Student: The target is a PqqD family protein from Streptococcus, possibly just one domain of it, and the binder is a minibinder of 88 residues.
Target sequence: MAYKISHDIDITEDNGYQVLHRYSDDTYFSLQKDYLFILLSYNGLNNLNDIAKVFSNHKGISINCSLEYVEKVQNYFISERIIFKDENKNHSY
Starting binder: QKISEYFDPKWAPYLGEPVRLKIERGDLDGLVELMEKQAEGDERKKNLARERKDEYEKKFAEAEGEEERRKVVEFFQLWVVFFVLQNQ

Predicted structure:
Amino acid sequence: MAYKISHDIDITEDNGYQVLHRYSDDTYFSLQKDYLFILLSYNGLNNLNDIAKVFSNHKGISINCSLEYVEKVQNYFISERIIFKDENKNHSY
Amino acid sequence: QKISEYFDPKWAPYLGEPVRLKIERGDLDGLVELMEKQAEGDERKKNLARERKDEYEKKFAEAEGEEERRKVVEFFQLWVVFFVLQNQ
């Protein structure tokens, strides 16, 4: 099961920081660098464990610590409707 | 000074081969053509791809010094990665 970034979100810059802008409801999200790094791993193929492994290597932390952190970040992205499940995989019949 | 010389190779695996090759060869017009094709059916995204490419080329050309050039490319490459992931 893999997620993808919502199509109605753009990334832009504000005073040296990346921000997300969802133009459909004019919402802005400030992302810390670790959240942005994790967000860019949602390619429709990576599951939670795949992302946690990449993040653990990036930060030099244990896979268990990474998994806990990445799961928290993923739940935030889901609750804010920043990422969605890739429904296209379900109709590849 | 070429924009391709500042691209951080850690982002290469995120892009897929066609996009990565355009960046590595400095072919920004070809890059935008691929991005516009990925956004087929979404005129806002197609227009955005062309506008952002022009914006970043201008900022890179106007950048004063190595640090400013590196910063411009940092945002450019992150935007490209984000756009590609979003539209695949």
């Amino acid at each position: 099961m893999a997620y993808k970034i919502s199509h109605d979100i753009d990334i832009t810059e504000d005073n040296g920081y990346q921000v997300l802008h969802r133009y459909s409801d004019d919402t802005y999200f400030s992302l810390q660098k670790d959240y942005l790094f994790i967000l860019l791993s949602y390619n429709g193929l990576n599951n939670l464990n795949d992302i946690a492994k990449v993040f653990s290597n990036h930060k030099g932390i244990s896979i268990n610590c990474s998994l806990e952190y990445v799961e928290k970040v993923q739940n935030y992205f889901i609750s804010e409707r920043i990422i969605f499940k890739d429904e296209n995989k379900n109709h590849s019949y | 000074q070429k924009i391709s010389e500042y691209f951080d190779p850690k982002w290469a695996p995120y892009l897929g081969e066609p996009v990565r090759l355009k960046i590595e060869r400095g072919d920004l017009d070809g890059l935008v053509e691929l991005m516009e094709k990925q956004a087929e059916g979404d005129e806002r995204k197609k227009n955005l791809a062309r506008e952002r490419k022009d914006e970043y080329e201008k900022k890179f050309a106007e950048a004063e010094g190595e640090e400013e050039r590196r910063k411009v490319v940092e945002f450019f490459q992150l935007w490209v990665v984000f756009f590609v992931l979003q539209n695949q």
Where do the two meet?

Tutor: Mostly along the target's strands, from K4 to L20, with nearby loop residues S6, H7, Y23 and N43, and helix residues such as L40. The site mixes greasy side chains (I5, I9, I11, L40) with acidic D10 and E13 and exposed backbone. In the starting model, binder helix 4 brings R44, K45, L48 and R52 to the area around H7, D10 and Y23. Helix 5 lays F75, L78, W79, F82, L85 and Q86 along the strands, while W11 and Y14 of helix 1 touch L40. Structures and outcomes here are all computed; nobody has measured binding, so whether any design truly binds is unknown.

Student: The first round is R44I. The binder's R44 pairs its charge with the target's D10 and also touches Y23. Does R44I outperform the start?

Tutor: Yes, it is predicted to bind better, and it becomes the current lead. I44 gives up the salt bridge to D10 and the hydrogen bond to Y23, but still rests against Y23. Isoleucine may suit that aromatic ring, being greasy itself, though the contacts don't fully explain a gain after such losses.

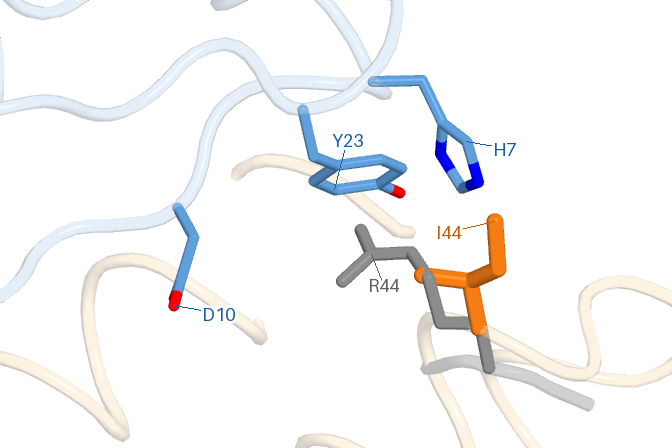
R44I in close-up, with the old side chain gray, the new one orange, and target residues H7, D10 and Y23 blue. Dashes in these pictures mark polar contacts in a single prediction; a bond that most other predictions lack is treated as absent in the text.

Student: Next, E74K+Q86A, both on helix 5. Does the pair leave binding unchanged?

Tutor: No, predicted binding goes down, so the lead stays. Position 74 has no steady target contact before or after. Q86 lies against I5, and its side chain hydrogen-bonds to the backbone of S6 and I9; A86 only grazes that area. Alanine has no polar group to replace those bonds, which probably hurts, but the round doesn't separate the two substitutions.

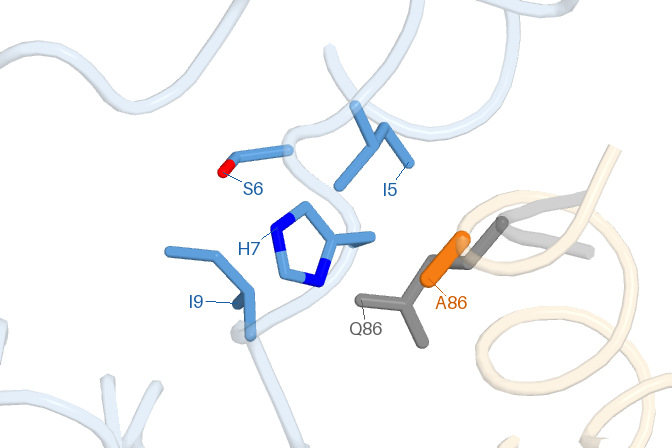
Q86A in close-up, with target residues I5, S6, H7 and I9.

Student: What about R52A+Q86Y? R52 on helix 4 forms a salt bridge with D10. Summarise the consequence for binding.

Tutor: Much reduced binding, by prediction; the lead is kept. Neither new side chain is placed dependably, so there are no new contacts to read. Alanine cannot carry R52's charge to D10, a likely part of the problem, but Q86Y may share the blame.

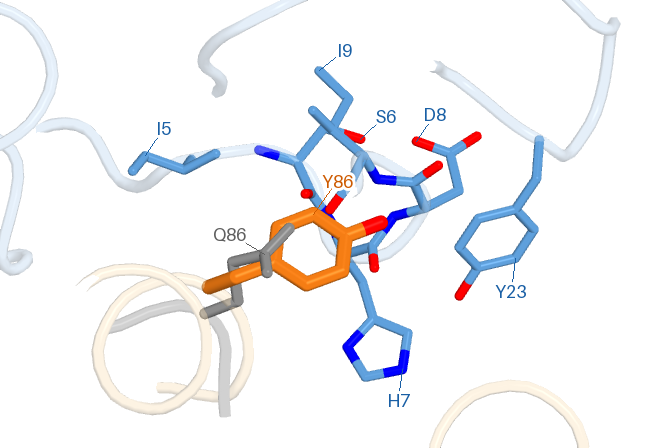
Q86Y laid onto the earlier design's pose, with target residues I5, S6, H7, D8, I9 and Y23.

Student: Now L85V, near the end of helix 5, where L85 touches I5, L40 and N43. Is complex formation favoured or disfavoured?

Tutor: Favoured, according to the prediction, and L85V joins R44I in the current lead. V85 itself keeps only N43. Elsewhere, W11 reaches F37, V81 reaches L40, and R52 bonds to the backbone of I11. Perhaps the smaller valine lets its neighbours settle more closely, though that is only an inference.

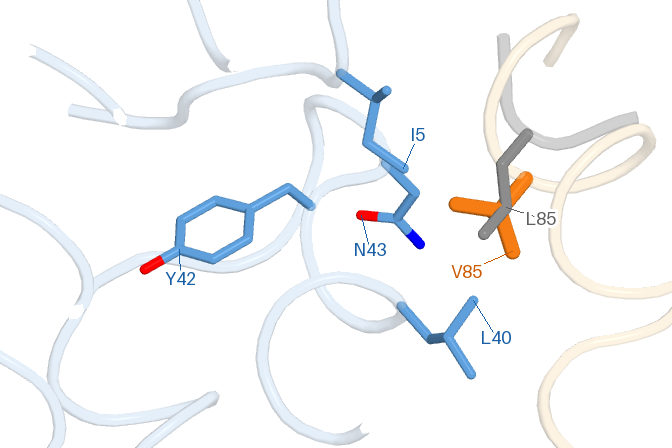
L85V in close-up, with target residues I5, L40, Y42 and N43.

Student: R52Y+F82V comes next. R52 now holds D10, T12 and the backbone of I11, while F82 covers I5, I9, D10, I11 and L40. Does the pair outperform the lead?

Tutor: No, it is predicted to do far worse and is dropped. Neither replacement has a dependable position. Tyrosine lacks arginine's positive charge and valine is much smaller than phenylalanine, so either change could plausibly do harm; the round can't say which matters more.

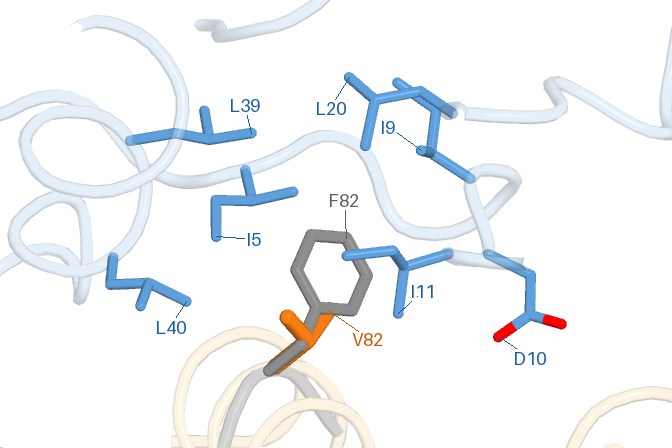
F82V laid onto the earlier design's pose, with target residues I5, I9, D10, I11, L20, L39 and L40.

Student: Then R52N alone. Does it leave binding unchanged?

Tutor: No, the model expects weaker binding, and the lead stands. N52 just brushes D10, losing the salt bridge and the bonds to T12 and the I11 backbone. Asparagine is polar but short and uncharged, which probably explains the drop.

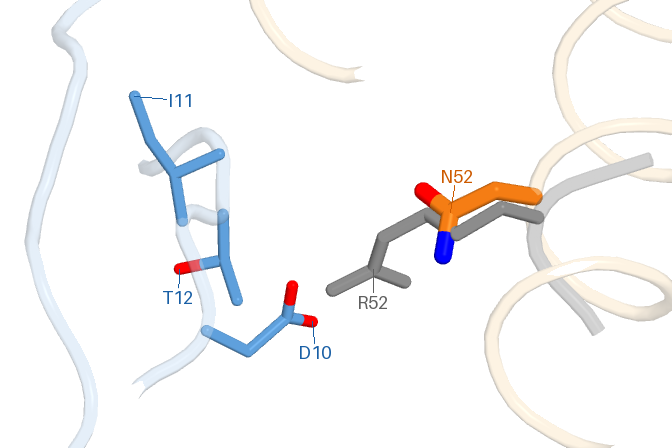
R52N in close-up, with target residues D10, I11 and T12.

Student: K45Y next. K45's side chain bonds to the backbone of H7 and I9 and lies against H7 and Y23. What is the consequence?

Tutor: Greatly reduced binding, by prediction, so K45 stays in the lead. Y45 keeps its bond to the H7 backbone and its contact with H7, but loses I9 and Y23. R52 also loses its bond to I11. Swapping a flexible, charged chain for a rigid ring is a plausible cause.

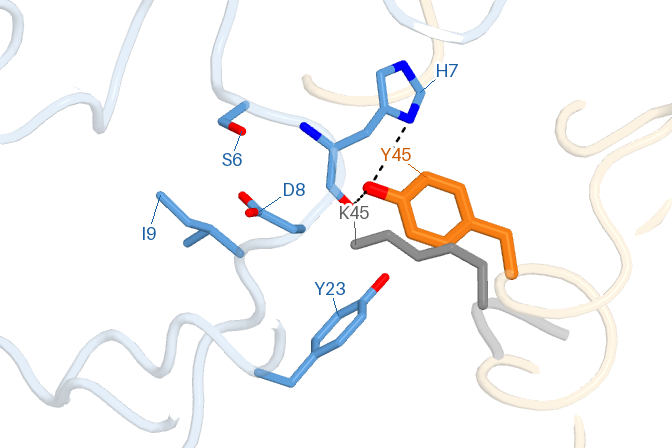
K45Y in close-up, with target residues S6, H7, D8, I9 and Y23.

Student: K45Q+R52I changes two helix 4 positions together. Favoured or disfavoured?

Tutor: Strongly disfavoured in the prediction; the lead is unchanged. Neither new side chain is modelled with confidence. Both substitutions remove a positive charge near D10, which may be the trouble, but their effects can't be told apart.

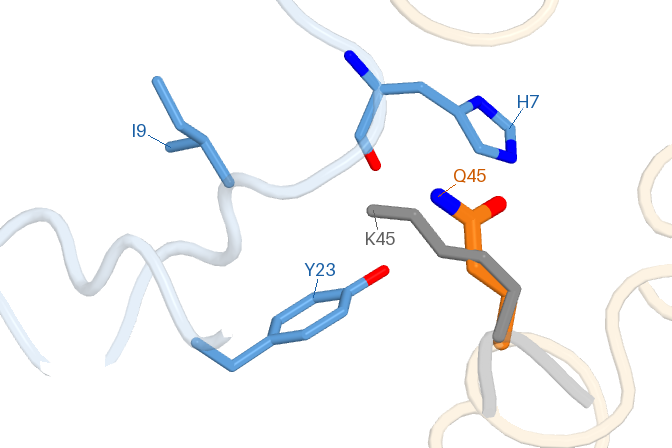
K45Q laid onto the earlier design's pose, with target residues H7, I9 and Y23.

Student: And K45N by itself: does it outperform the lead?

Tutor: No, it is predicted to bind less well and isn't kept. N45 hydrogen-bonds to H7 and Y23 but no longer reaches the backbone of H7 and I9, and R52 loses its I11 bond. Asparagine is shorter than lysine and has no charge, so new polar contacts may not make up the difference.

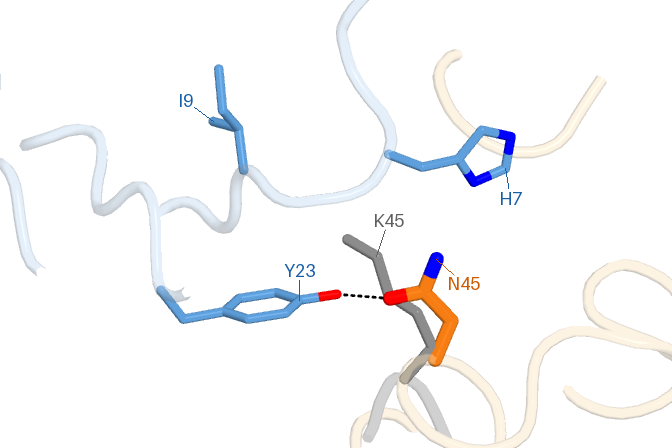
K45N in close-up, with target residues H7, I9 and Y23.

Student: F82W puts a larger aromatic in the greasy patch. Does that leave binding unchanged?

Tutor: Yes, about unchanged in the prediction, so F82 remains. W82 keeps every contact F82 had, adds L20 and L39, and bonds to the I9 backbone, while K45 loses Y23. The patch seems to tolerate the extra bulk without rewarding it.

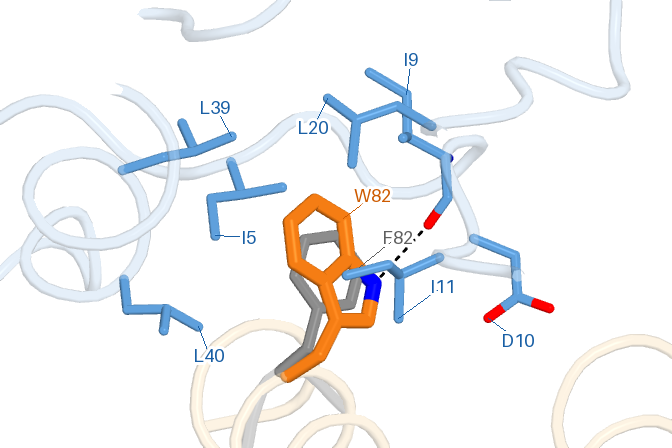
F82W in close-up, with target residues I5, I9, D10, I11, L20, L39 and L40.

Student: Back to position 44 with I44Q. Summarise the effect.

Tutor: Reduced binding, by prediction; I44 stays. Q44 still touches Y23, but K45 loses Y23, R52 loses the I11 backbone and Q86 loses I5. Glutamine is polar without being charged, so it may offer Y23 less than isoleucine does.

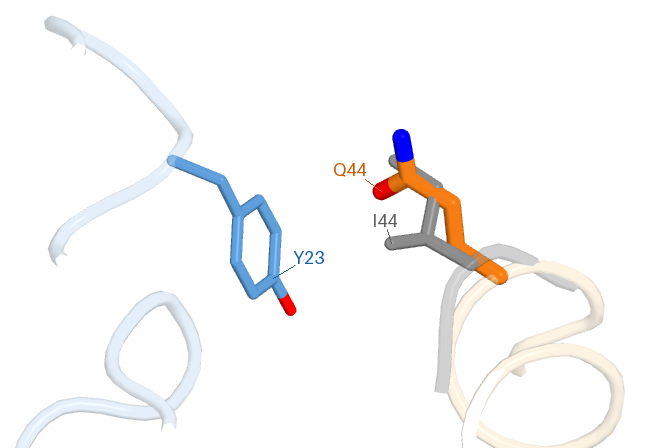
I44Q in close-up, with target residue Y23.

Student: L78G removes a helix 5 side chain that sits against I11 and Q18. Is formation favoured?

Tutor: No, it is heavily disfavoured in the prediction, and the lead is kept. G78 has no steady target contact, and R52 again loses its I11 bond. Glycine has no side chain to fill the space, and it tends to loosen helices, so either effect could contribute.

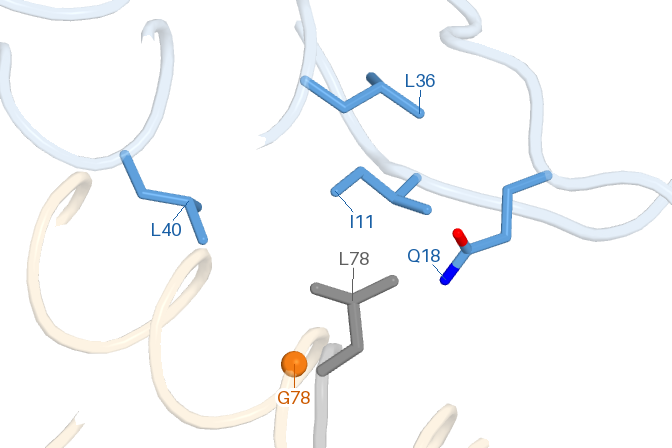
L78G in close-up, with target residues I11, Q18, L36 and L40.

Student: F82L swaps the ring for a smaller greasy chain. Does it outperform the lead?

Tutor: No, the two are predicted to perform about alike, so F82 stays. L82 touches the same five residues: I5, I9, D10, I11 and L40. Y14 gains S41 and K10 gains H58, while Q86 loses H7. Greasiness at 82 appears to matter more than a ring.

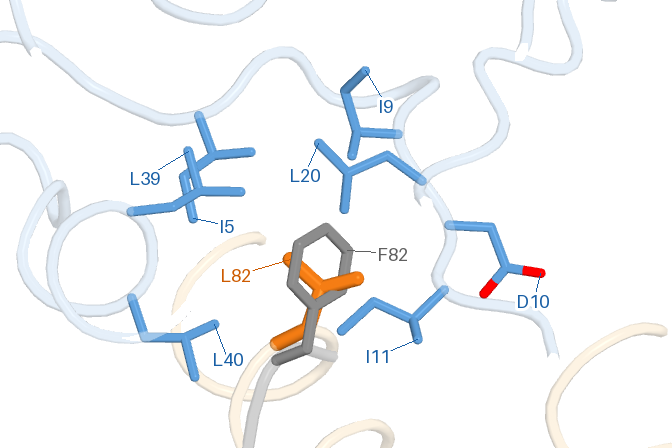
F82L in close-up, with target residues I5, I9, D10, I11, L20, L39 and L40.

Student: K45R+L48K keeps a charge at 45 and adds one at 48, where L48 lies against D10 and Y23. Is binding unchanged?

Tutor: No, it goes down in the prediction, and neither substitution is kept. K48 gains a salt bridge with D10 but loses Y23. R45 bonds to H7 itself, no longer to the backbone of H7 and I9. An extra charge pair evidently doesn't guarantee a gain, and the cause can't be assigned to one position.

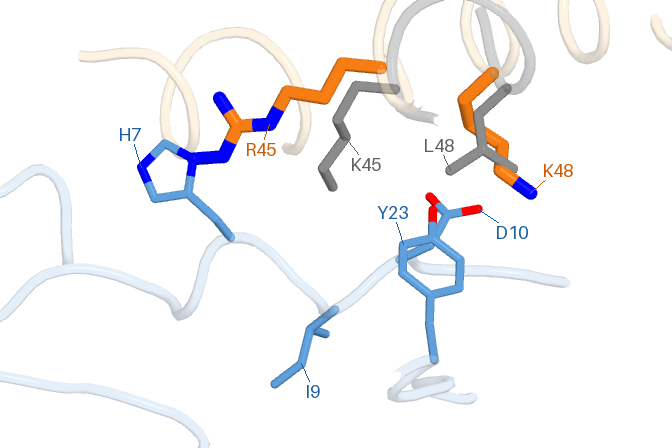
K45R and L48K in close-up, with target residues H7, I9, D10 and Y23.

Student: F82I+V85L trims 82 and restores the starting leucine at 85. What is the consequence?

Tutor: Reduced predicted binding, so F82 and V85 remain. L85 regains I5 and L40 beside N43, but I82 keeps only I11 and L40. The smaller isoleucine may cover the patch less well, though the reversal at 85 could also contribute.

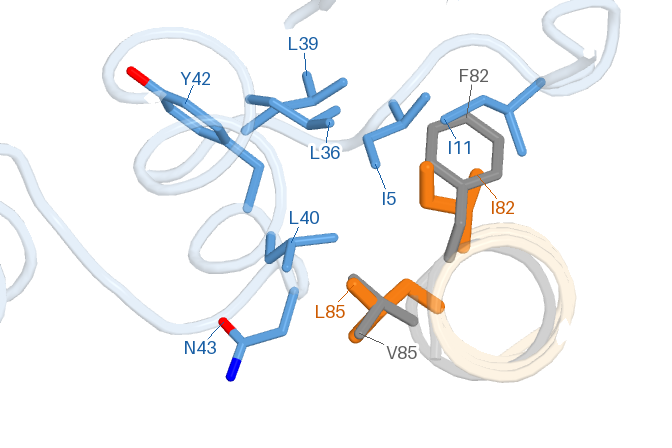
F82I and V85L in close-up, with target residues I5, I11, L36, L39, L40, Y42 and N43.

Student: I44R+E55Y restores the starting arginine at 44 and changes E55, a helix 4 residue without steady contact. Favoured or disfavoured?

Tutor: Favoured, says the prediction, and both substitutions enter the current lead beside L85V. R44 touches Y23, as I44 did, and Y55 hydrogen-bonds to the target's E13. Replacing an acidic residue near acidic E13 may ease repulsion, but the pair can't show which substitution helps.

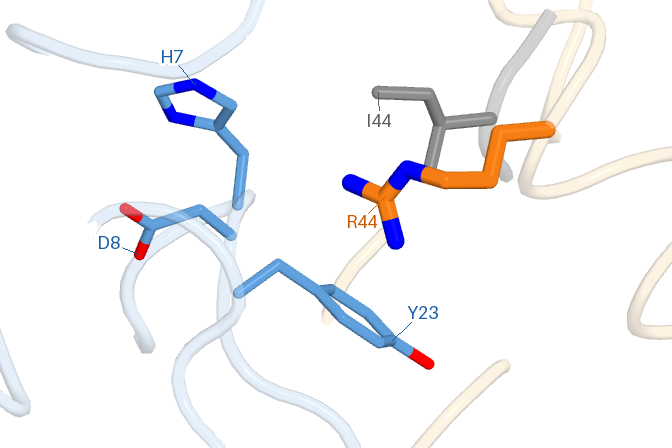
I44R in close-up, with target residues H7, D8 and Y23.

Student: Now L48I+R69K. R69 makes no steady contact. Does the pair outperform the lead?

Tutor: No, they are predicted to perform about the same, and the lead stands. I48 only skims D10 and Y23, where L48 rested against D10, and K69 stays free of the target. Both swaps preserve chemical character, which may be why little changes.

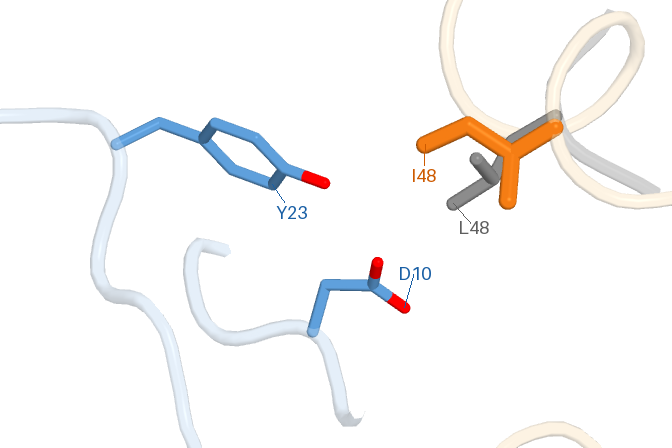
L48I in close-up, with target residues D10 and Y23.

Student: R52Q keeps a polar chain at 52. Does it leave binding unchanged?

Tutor: No, predicted binding falls sharply, and R52 is retained. Q52 makes no steady contact, so D10, T12 and the I11 backbone all lose their partner. Glutamine is polar but uncharged, so it cannot form the salt bridge with D10, a likely reason for the fall.

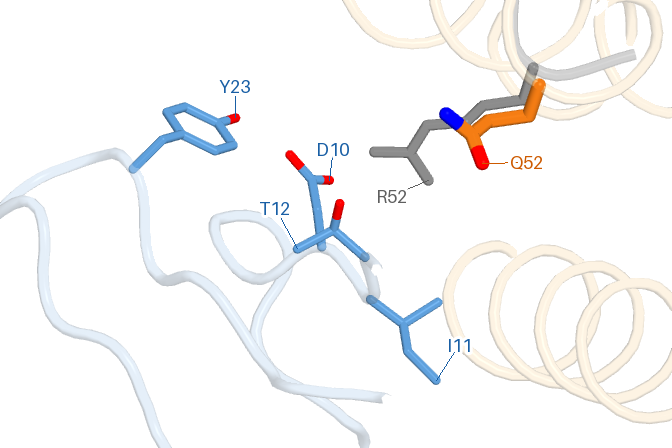
R52Q in close-up, with target residues D10, I11, T12 and Y23.

Student: So which design is best overall, and what does this target want?

Tutor: The best is the lead from the I44R+E55Y round, predicted to bind far better than the start. With R44 restored, it differs from the start only by E55Y and L85V.
Final binder: QKISEYFDPKWAPYLGEPVRLKIERGDLDGLVELMEKQAEGDERKKNLARERKDYYEKKFAEAEGEEERRKVVEFFQLWVVFFVVQNQ

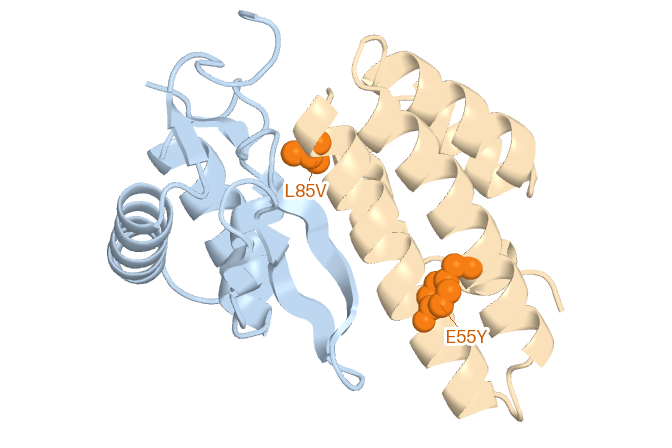
The whole final complex, with the target pale blue, the binder pale orange, and the side chains that differ from the start as orange spheres.

The predictions favor keeping arginine at 52, facing D10: all five replacements did worse, and N and Q did so on their own. Lysine is favored at 45, near H7 and I9; Y and N each did worse alone, while Q and R were tried only in pairs. Helix 5 should stay greasy where it meets the strands. Position 82 accepts F, W or L, but V and I came in losing pairs. Position 78 needs a real side chain, since glycine did far worse. At 85, valine is favored over leucine.

Other lessons are looser. Position 44 accepts isoleucine or, alongside Y55, arginine, while glutamine did worse. Q86 looks worth keeping for its backbone bonds, though it was only changed in pairs. A tyrosine at 55 near E13 is promising but not isolated. Above all, avoid removing the positive charge facing D10 or hollowing out the greasy face of helix 5, and don't expect a higher count of contacts to mean better predicted binding.